Interviewer: The target is a lipase from Actinomycetes.

Target sequence: MADLDAKEIAARLTKTGIDATQVRYGVQAHRIVYRTVDFKGTPTTASELVAMPKNDERSLRVVSWLHGTEVYRGEVASVNDESPDRATALLFASTGRAVSAPDYLGLGKGPGIHPYGNPKATVTASVDALRATRTFARREGRGLDRRVLISGFSQGGPATMLVGRALQQGVDPYFRPGALAPVSGPFDLSGFEAAAADDKVERSPLYLAYFATAWNRMYGLYGAPDQAFRAPYDKTVQTLFDGDHKASELAAALPKTSKQLFTEEFLQKVRHPTGDLRRKLEVMDTTCDWRPDVPVHLFHARGDKDVSFTNSLRCQRQLTAHGADQQLSDVGEFDHSTTVLKALPQVVREFDTAR

Starting minibinder: SNLPIILEIVSLVSKLVDSGGDKKYIRKLYKLRPRLTDKNKKIFDEMMYYGKKYFRTGDEDNYLMFMFFLSGLISSLQEEDGNHNEIWVE

Here is the predicted structure of the unmutated complex.
Amino acid sequence: MADLDAKEIAARLTKTGIDATQVRYGVQAHRIVYRTVDFKGTPTTASELVAMPKNDERSLRVVSWLHGTEVYRGEVASVNDESPDRATALLFASTGRAVSAPDYLGLGKGPGIHPYGNPKATVTASVDALRATRTFARREGRGLDRRVLISGFSQGGPATMLVGRALQQGVDPYFRPGALAPVSGPFDLSGFEAAAADDKVERSPLYLAYFATAWNRMYGLYGAPDQAFRAPYDKTVQTLFDGDHKASELAAALPKTSKQLFTEEFLQKVRHPTGDLRRKLEVMDTTCDWRPDVPVHLFHARGDKDVSFTNSLRCQRQLTAHGADQQLSDVGEFDHSTTVLKALPQVVREFDTAR
Amino acid sequence: SNLPIILEIVSLVSKLVDSGGDKKYIRKLYKLRPRLTDKNKKIFDEMMYYGKKYFRTGDEDNYLMFMFFLSGLISSLQEEDGNHNEIWVE
Repeated sequence: MADLDAKEIAARLTKTGIDATQVRYGVQAHRIVYRTVDFKGTPTTASELVAMPKNDERSLRVVSWLHGTEVYRGEVASVNDESPDRATALLFASTGRAVSAPDYLGLGKGPGIHPYGNPKATVTASVDALRATRTFARREGRGLDRRVLISGFSQGGPATMLVGRALQQGVDPYFRPGALAPVSGPFDLSGFEAAAADDKVERSPLYLAYFATAWNRMYGLYGAPDQAFRAPYDKTVQTLFDGDHKASELAAALPKTSKQLFTEEFLQKVRHPTGDLRRKLEVMDTTCDWRPDVPVHLFHARGDKDVSFTNSLRCQRQLTAHGADQQLSDVGEFDHSTTVLKALPQVVREFDTAR
Repeated sequence: SNLPIILEIVSLVSKLVDSGGDKKYIRKLYKLRPRLTDKNKKIFDEMMYYGKKYFRTGDEDNYLMFMFFLSGLISSLQEEDGNHNEIWVE
């Protein structure tokens, strides 16, 4: 799929906005399709990007890179050559690590609609991606160390903590966490969606509509679309989040605010969740509410207008209450998408010190 | 082939969840335990621990762990058959 020398990688990282001074090796990258299960436990397939350093090491540490929110199946690391997530995988691999960068269900080459925000689907597809990466490495005569270095951006932040927890609890007989480095995660998902309902986050209508349509498909949040969405959006919005529409198409099809998009009744439901919705959100509000056996280094920018810095403070409080080895770095006054690019060199350094 | 026991486990877990924790499905699941390897018995025991705790308390975190271990058990059983290690490199 791709075969890049160190110079080509450094040029690509620089173009993306990632500091390239840590690049050491060329990289070979492949799209892998692998078997997994969907939200309901039904067999399906997913895709990932696997990146391998071009060196003579026979045993490699592995990085699991968990990408942020994507509405279009074609924007993910295994499909889009210019994806920031592909650049991220190339960075980690160029420093001597194998990389597993899952696309998630319903994105990349996976069939169906992405179950956005579902913790079970996210963990299952990501752990199965690690298993697929290990199978690929074996075919290349290389082994993967069992201690996984896990990092992710935005929705990939809670995913980092969920995968880390699942591996620590023994859901896989081989892999366990080695280090956790979540970046700019919405660790207060109920608060994040409530803020989006109040138009207090960047791209509020887009985030809330993705959440609403995905969670309605999975859990049944509203009866008919006109109970959640105002006319004329009640007739179109359900089909817009099918994985085949680019973010620019969605932005053009949606009004500028959540207030314009949603009925007041639905906005109040998001602001004050009860019953099953409240219980489902609590799972995502407590992704840090456990004791990792390995260091956790949180990264977040105070300038982030999509996901407030208070989300990483919440994660830090939960980890501190459990006595975890944790720290939180303020990356600076950067917006959401710039934050990950600035954090990545620090994540590499964090992983250099991991045991 | 582990496909038959996988289908039995999935079916019984579905019925257990739909019934809100009816003990007859817990007992039926435990009747399957002797057919598992020692490795898979450990995964099964973790699954049942969190499942029973969920049905007693209603705590969604326990439901999440219950489902993670179910997925892990299915994956491990498939791997024993060689089916899970199939990959397509592009």

Designer: All structures and binding outcomes here are computed predictions, not measurements.

Interviewer: What happens with Tyr63His and Phe68Ala in the binder's fourth helix? Tyr63 has no steady contact, while Phe68 lies against the target's Pro119, Lys120, Val123 and Ala166.

Designer: A large predicted gain, making this the baseline. His63 meets the target's Lys120, and Ala68 its Val171. The binder's Glu60 gains a salt bridge to Lys120, and its Ser71 a hydrogen bond to Asp128. Removing the bulky phenylalanine may let the helix settle better, though the substitutions can't be credited separately.

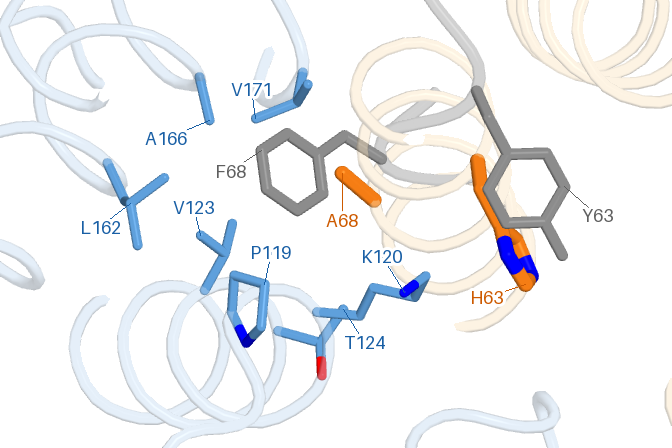
Phe68Ala and Tyr63His near the target's Pro119, Lys120 and Val171, with old side chains gray, new ones orange and target residues blue. In every panel, a dashed line is a polar contact in that particular model; the text goes by what most predictions agree on, which may be fewer bonds.

Interviewer: And Leu64Phe with Phe69Tyr? Leu64 rests on the target's Pro119, Lys120 and Val123, and Phe69 on its Gly170 and Val171.

Designer: Predicted binding is far weaker, so both are dropped. The complex can't be modelled reliably, leaving no new contacts to interpret. Both side chains grow, so crowding is possible.

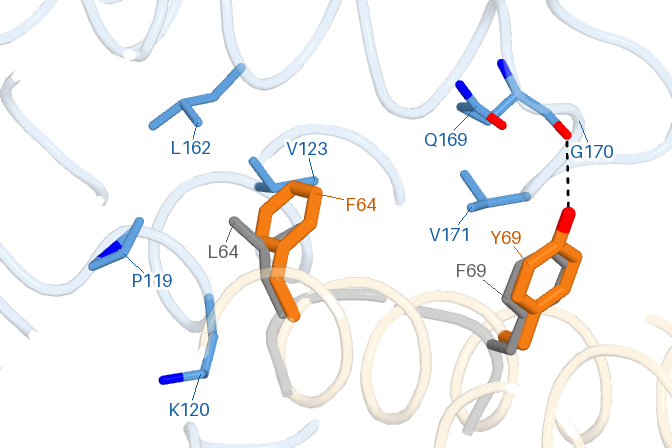
Leu64Phe and Phe69Tyr with the target's Pro119, Val123, Gly170 and Val171.

Interviewer: The binder's Met65 touches the target's Gln169. What about Met65Tyr?

Designer: Computed binding goes up, and Tyr65 joins the baseline. It lies along the target's Arg165, Ala166 and Gln169 and hydrogen-bonds to Arg165, which loses its salt bridge with the binder's Asp61. A broad ring with a polar tip probably suits these long polar side chains.

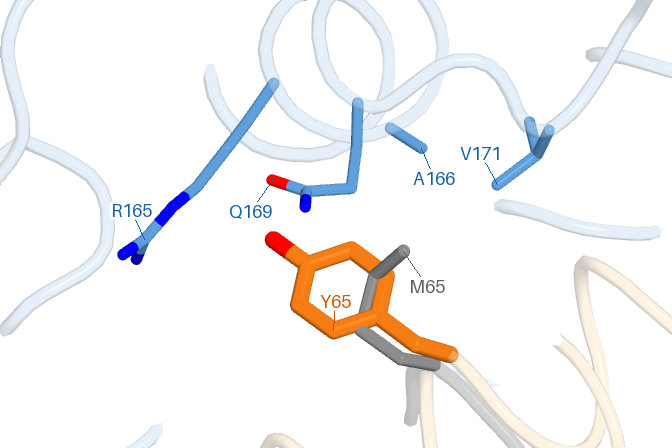
Met65Tyr beside the target's Arg165, Ala166 and Gln169.

Interviewer: Ser71Asn changes a serine that touches the target's Thr124 and hydrogen-bonds to its Asp128 and Arg131. How does it fare?

Designer: It is predicted to be harmful, so serine stays. Asn71 keeps only the Asp128 bond, and the binder's Val10 and Met67 lose contact with the target's Phe39–Pro43 stretch. The longer side chain may nudge the helix out of position.

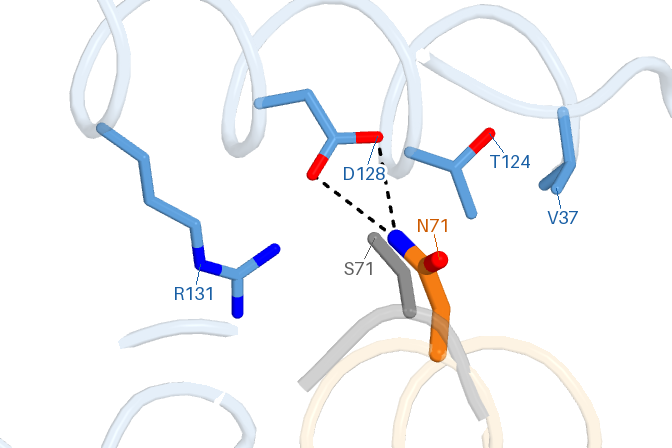
Ser71Asn with the target's Thr124, Asp128 and Arg131.

Interviewer: What about Glu86Phe with Ile87His, in the binder's tail? Glu86 forms a salt bridge with the target's Arg35, and Ile87 sits against its Ile32, Ala132, Thr135, Phe136 and Arg139.

Designer: Predicted binding is essentially unchanged, and the baseline stands. Phe86 takes over Ile87's patch, while His87 pairs with the target's Val33 backbone. The tail appears to slide by a residue, exchanging one hydrophobic occupant for another.

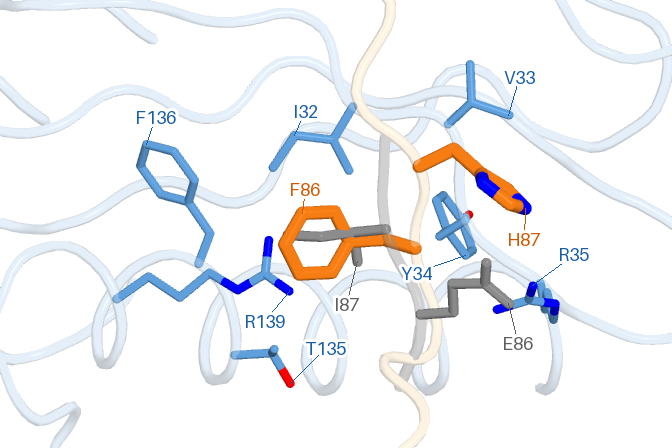
Glu86Phe and Ile87His near the target's Ile32, Val33, Arg35 and Phe136.

Interviewer: The binder's Glu90 makes both a backbone hydrogen bond and a salt bridge with the target's Arg31. What does Glu90Val do?

Designer: It is predicted to be harmless, but offers no gain and isn't kept. Val90 retains the backbone bond and side-chain contact, suggesting that the salt bridge is dispensable.

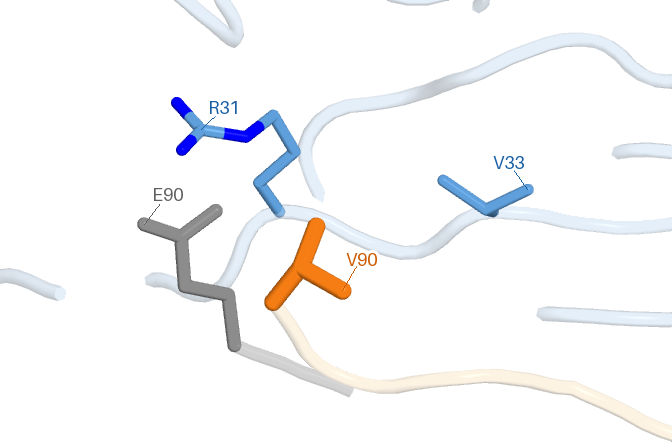
Glu90Val beside the target's Arg31 and Val33.

Interviewer: And Ser75Glu with Glu86Gln? Ser75 touches the target's Arg131, and Glu86 has its Arg35 salt bridge.

Designer: The predicted loss is large, and neither is retained. Gln86 still hydrogen-bonds to Arg35, but Glu75 brings negative charge close to the target's Asp128, and the binder's Glu79 loses a salt bridge to Arg138. Repulsion is a plausible cause, since the Glu86Phe variant gives up the Arg35 bridge without a net penalty.

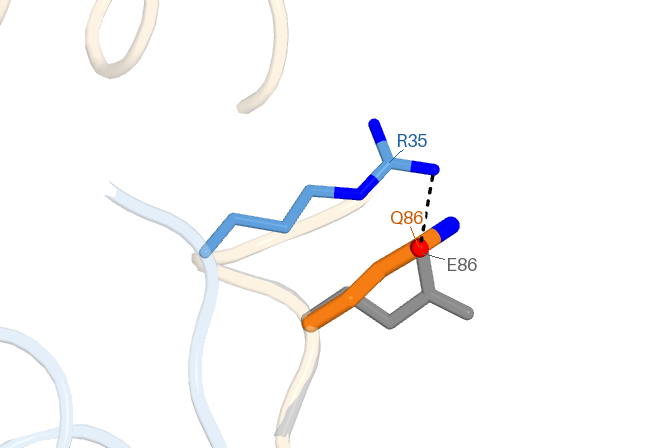
Glu86Gln beside the target's Arg35.

Interviewer: The binder's Asp61 now only grazes the target's Arg165 and Val283. How about Asp61Asn?

Designer: Computed binding holds about level, so the baseline keeps aspartate. Asn61 just brushes the target's Val283 and Thr286. Apparently neither short side chain contributes much.

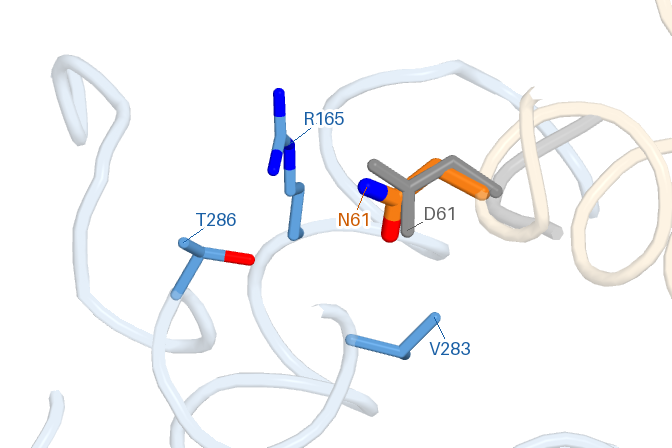
Asp61Asn near the target's Arg165, Val283 and Thr286.

Interviewer: What of His84Glu with Val89Asn? His84 touches the target's Thr135 and hydrogen-bonds to its Arg138, while Val89 nestles against its His30, Ile32 and Phe136.

Designer: The pair is predicted to destabilize the complex and is discarded. Glu84 gains a salt bridge to the target's Arg139, but Asn89 leaves valine's patch and only skims Arg31. Losing that hydrophobic contact may outweigh the new bridge, though neither substitution is isolated.

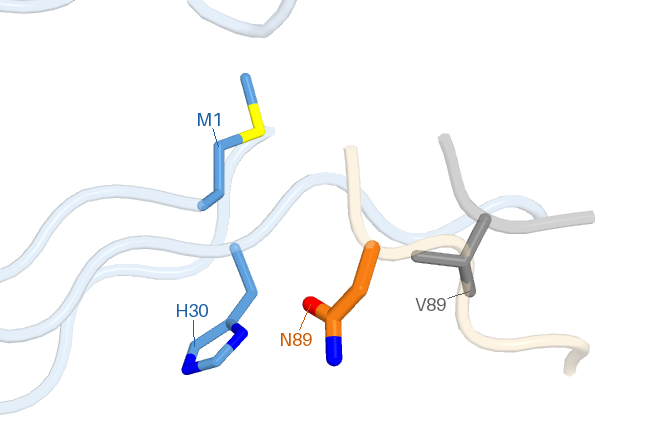
Val89Asn near the target's Met1 and His30, with the old binder superimposed on the new pose.

Interviewer: Val17Ile and Met67Tyr? Val17, in the binder's first helix, lightly touches the target's Lys40, and Met67 lies against its Phe39 and Lys40.

Designer: Computed binding goes down sharply, so the baseline is unchanged. Ile17 remains peripheral. Tyr67 extends to the target's Gly41 and Lys120 and hydrogen-bonds to the Lys40 backbone, while the binder's Leu64 loses Val123. The ring might displace the helix, but the contacts don't explain so large a drop.

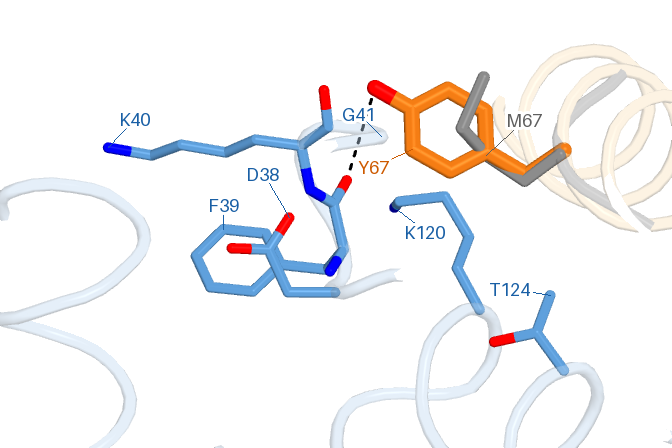
Met67Tyr among the target's Phe39, Lys40, Gly41 and Lys120.

Interviewer: The binder's Asn85 makes only glancing contact with the target's Arg131, Ala132 and Thr135. What happens with Asn85Tyr?

Designer: Predicted binding is weaker, and asparagine stays. Tyr85 reaches the target's Tyr34, Arg131 and Ala132 and makes hydrogen bonds, including to Asp128, while the binder's Ser71 loses Thr124. It may intrude on that serine's site, but the added contacts leave the loss largely unexplained.

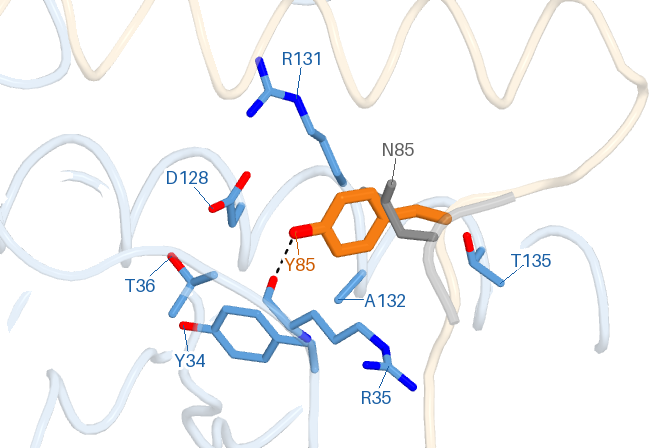
Asn85Tyr with the target's Tyr34, Asp128, Arg131 and Ala132.

Interviewer: And Asp61Trp, replacing the aspartate at the fringe of the target's Arg165 and Val283?

Designer: That is predicted to stabilize the complex, and it enters the baseline. Trp61 spreads over the target's Leu162, Arg165, Val283 and Thr287 and hydrogen-bonds to Thr286. Since asparagine makes no difference here, the benefit probably comes from covering this surface rather than removing the charge.

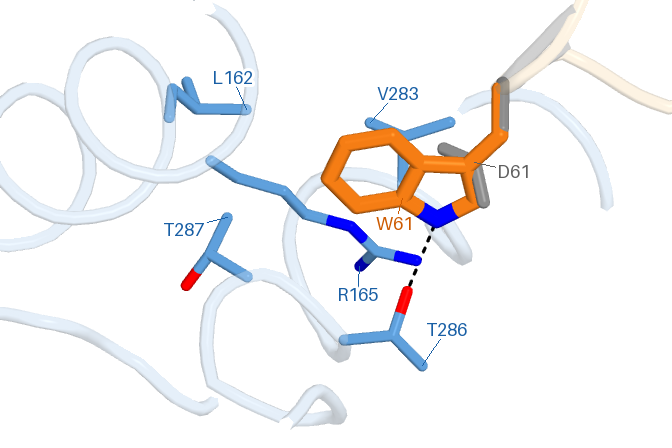
Asp61Trp with the target's Leu162, Arg165, Val283, Thr286 and Thr287.

Interviewer: What about Gly72Ser with Glu86Leu? Gly72 hardly reaches the target's Arg131 and Val171, and Glu86 still pairs with its Arg35.

Designer: A predicted gain, and both carry forward. Ser72 hydrogen-bonds to the target's Val171 backbone. Leu86 takes over the Ile32 and Phe136 patch from the binder's Ile87, and the binder's Asn85 pairs with the Arg35 backbone. The Glu86Phe variant shows a similar shift without benefit, so the serine, a better fit of leucine, or keeping Ile87 could account for the difference.

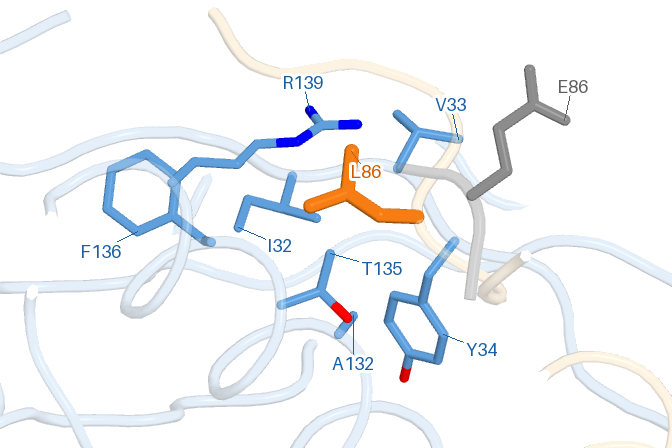
Glu86Leu beside the target's Ile32, Thr135, Phe136 and Arg139.

Interviewer: And Leu70Ile with His84Tyr? Leu70 rests on the target's Gly41, while His84 touches its Thr135 and now hydrogen-bonds to its Arg139.

Designer: Predicted binding is about the same, so neither is adopted. Ile70 loosens its contact with Gly41. Tyr84 keeps Thr135 and exchanges the Arg139 bond for one from its backbone to the target's Arg35. These small changes may cancel.

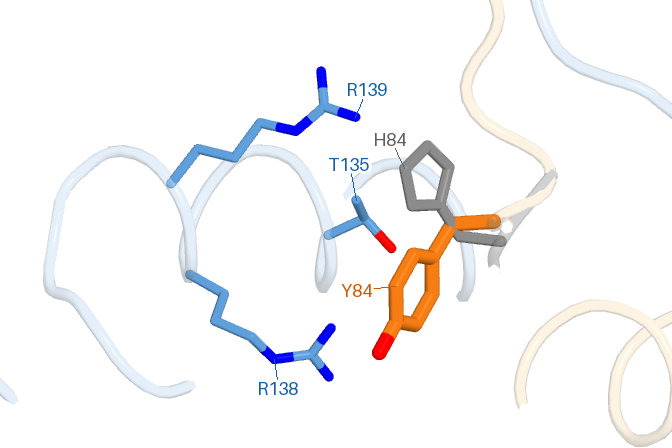
His84Tyr near the target's Thr135, Arg138 and Arg139.

Interviewer: Which design is best overall?

Designer: The one carrying Asp61Trp, Tyr63His, Met65Tyr, Phe68Ala, Gly72Ser and Glu86Leu. Its interface is modelled with confidence, and its predicted binding is far stronger than the starting design's.

Final sequence: SNLPIILEIVSLVSKLVDSGGDKKYIRKLYKLRPRLTDKNKKIFDEMMYYGKKYFRTGDEWNHLYFMAFLSSLISSLQEEDGNHNLIWVE

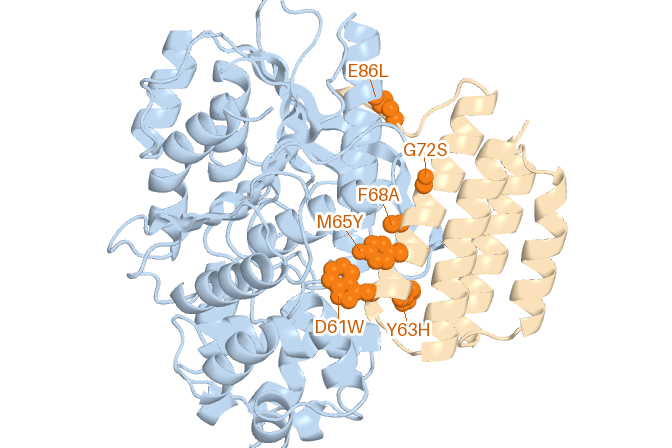
The final complex, with the target pale blue, the binder pale orange and side chains that differ from the start as orange spheres.

Interviewer: What does this target want from a binder?

Designer: The predictions favor a close-fitting helix and a tail that pairs with the target's Arg31–Arg35 strand. On the helix, they favor aromatics that can hydrogen-bond at binder positions 61 and 65, around the target's Arg165, and serine at 71, facing its Asp128 and Arg131. His63, Ala68 and Ser72 are favored too, though only as parts of paired substitutions. In the tail, the favored pattern is hydrophobic side chains at 86 and 89 against the target's Ile32 and Phe136, with charge optional at 90.

They disfavor asparagine at 71 and tyrosine at 85. Paired variants also suggest avoiding extra bulk at 64, 67 or 69, an acid at 75 near the target's Asp128, and a polar residue at 89. Larger side chains are predicted to help where they cover unused surface, but extra contacts alone do not ensure a gain.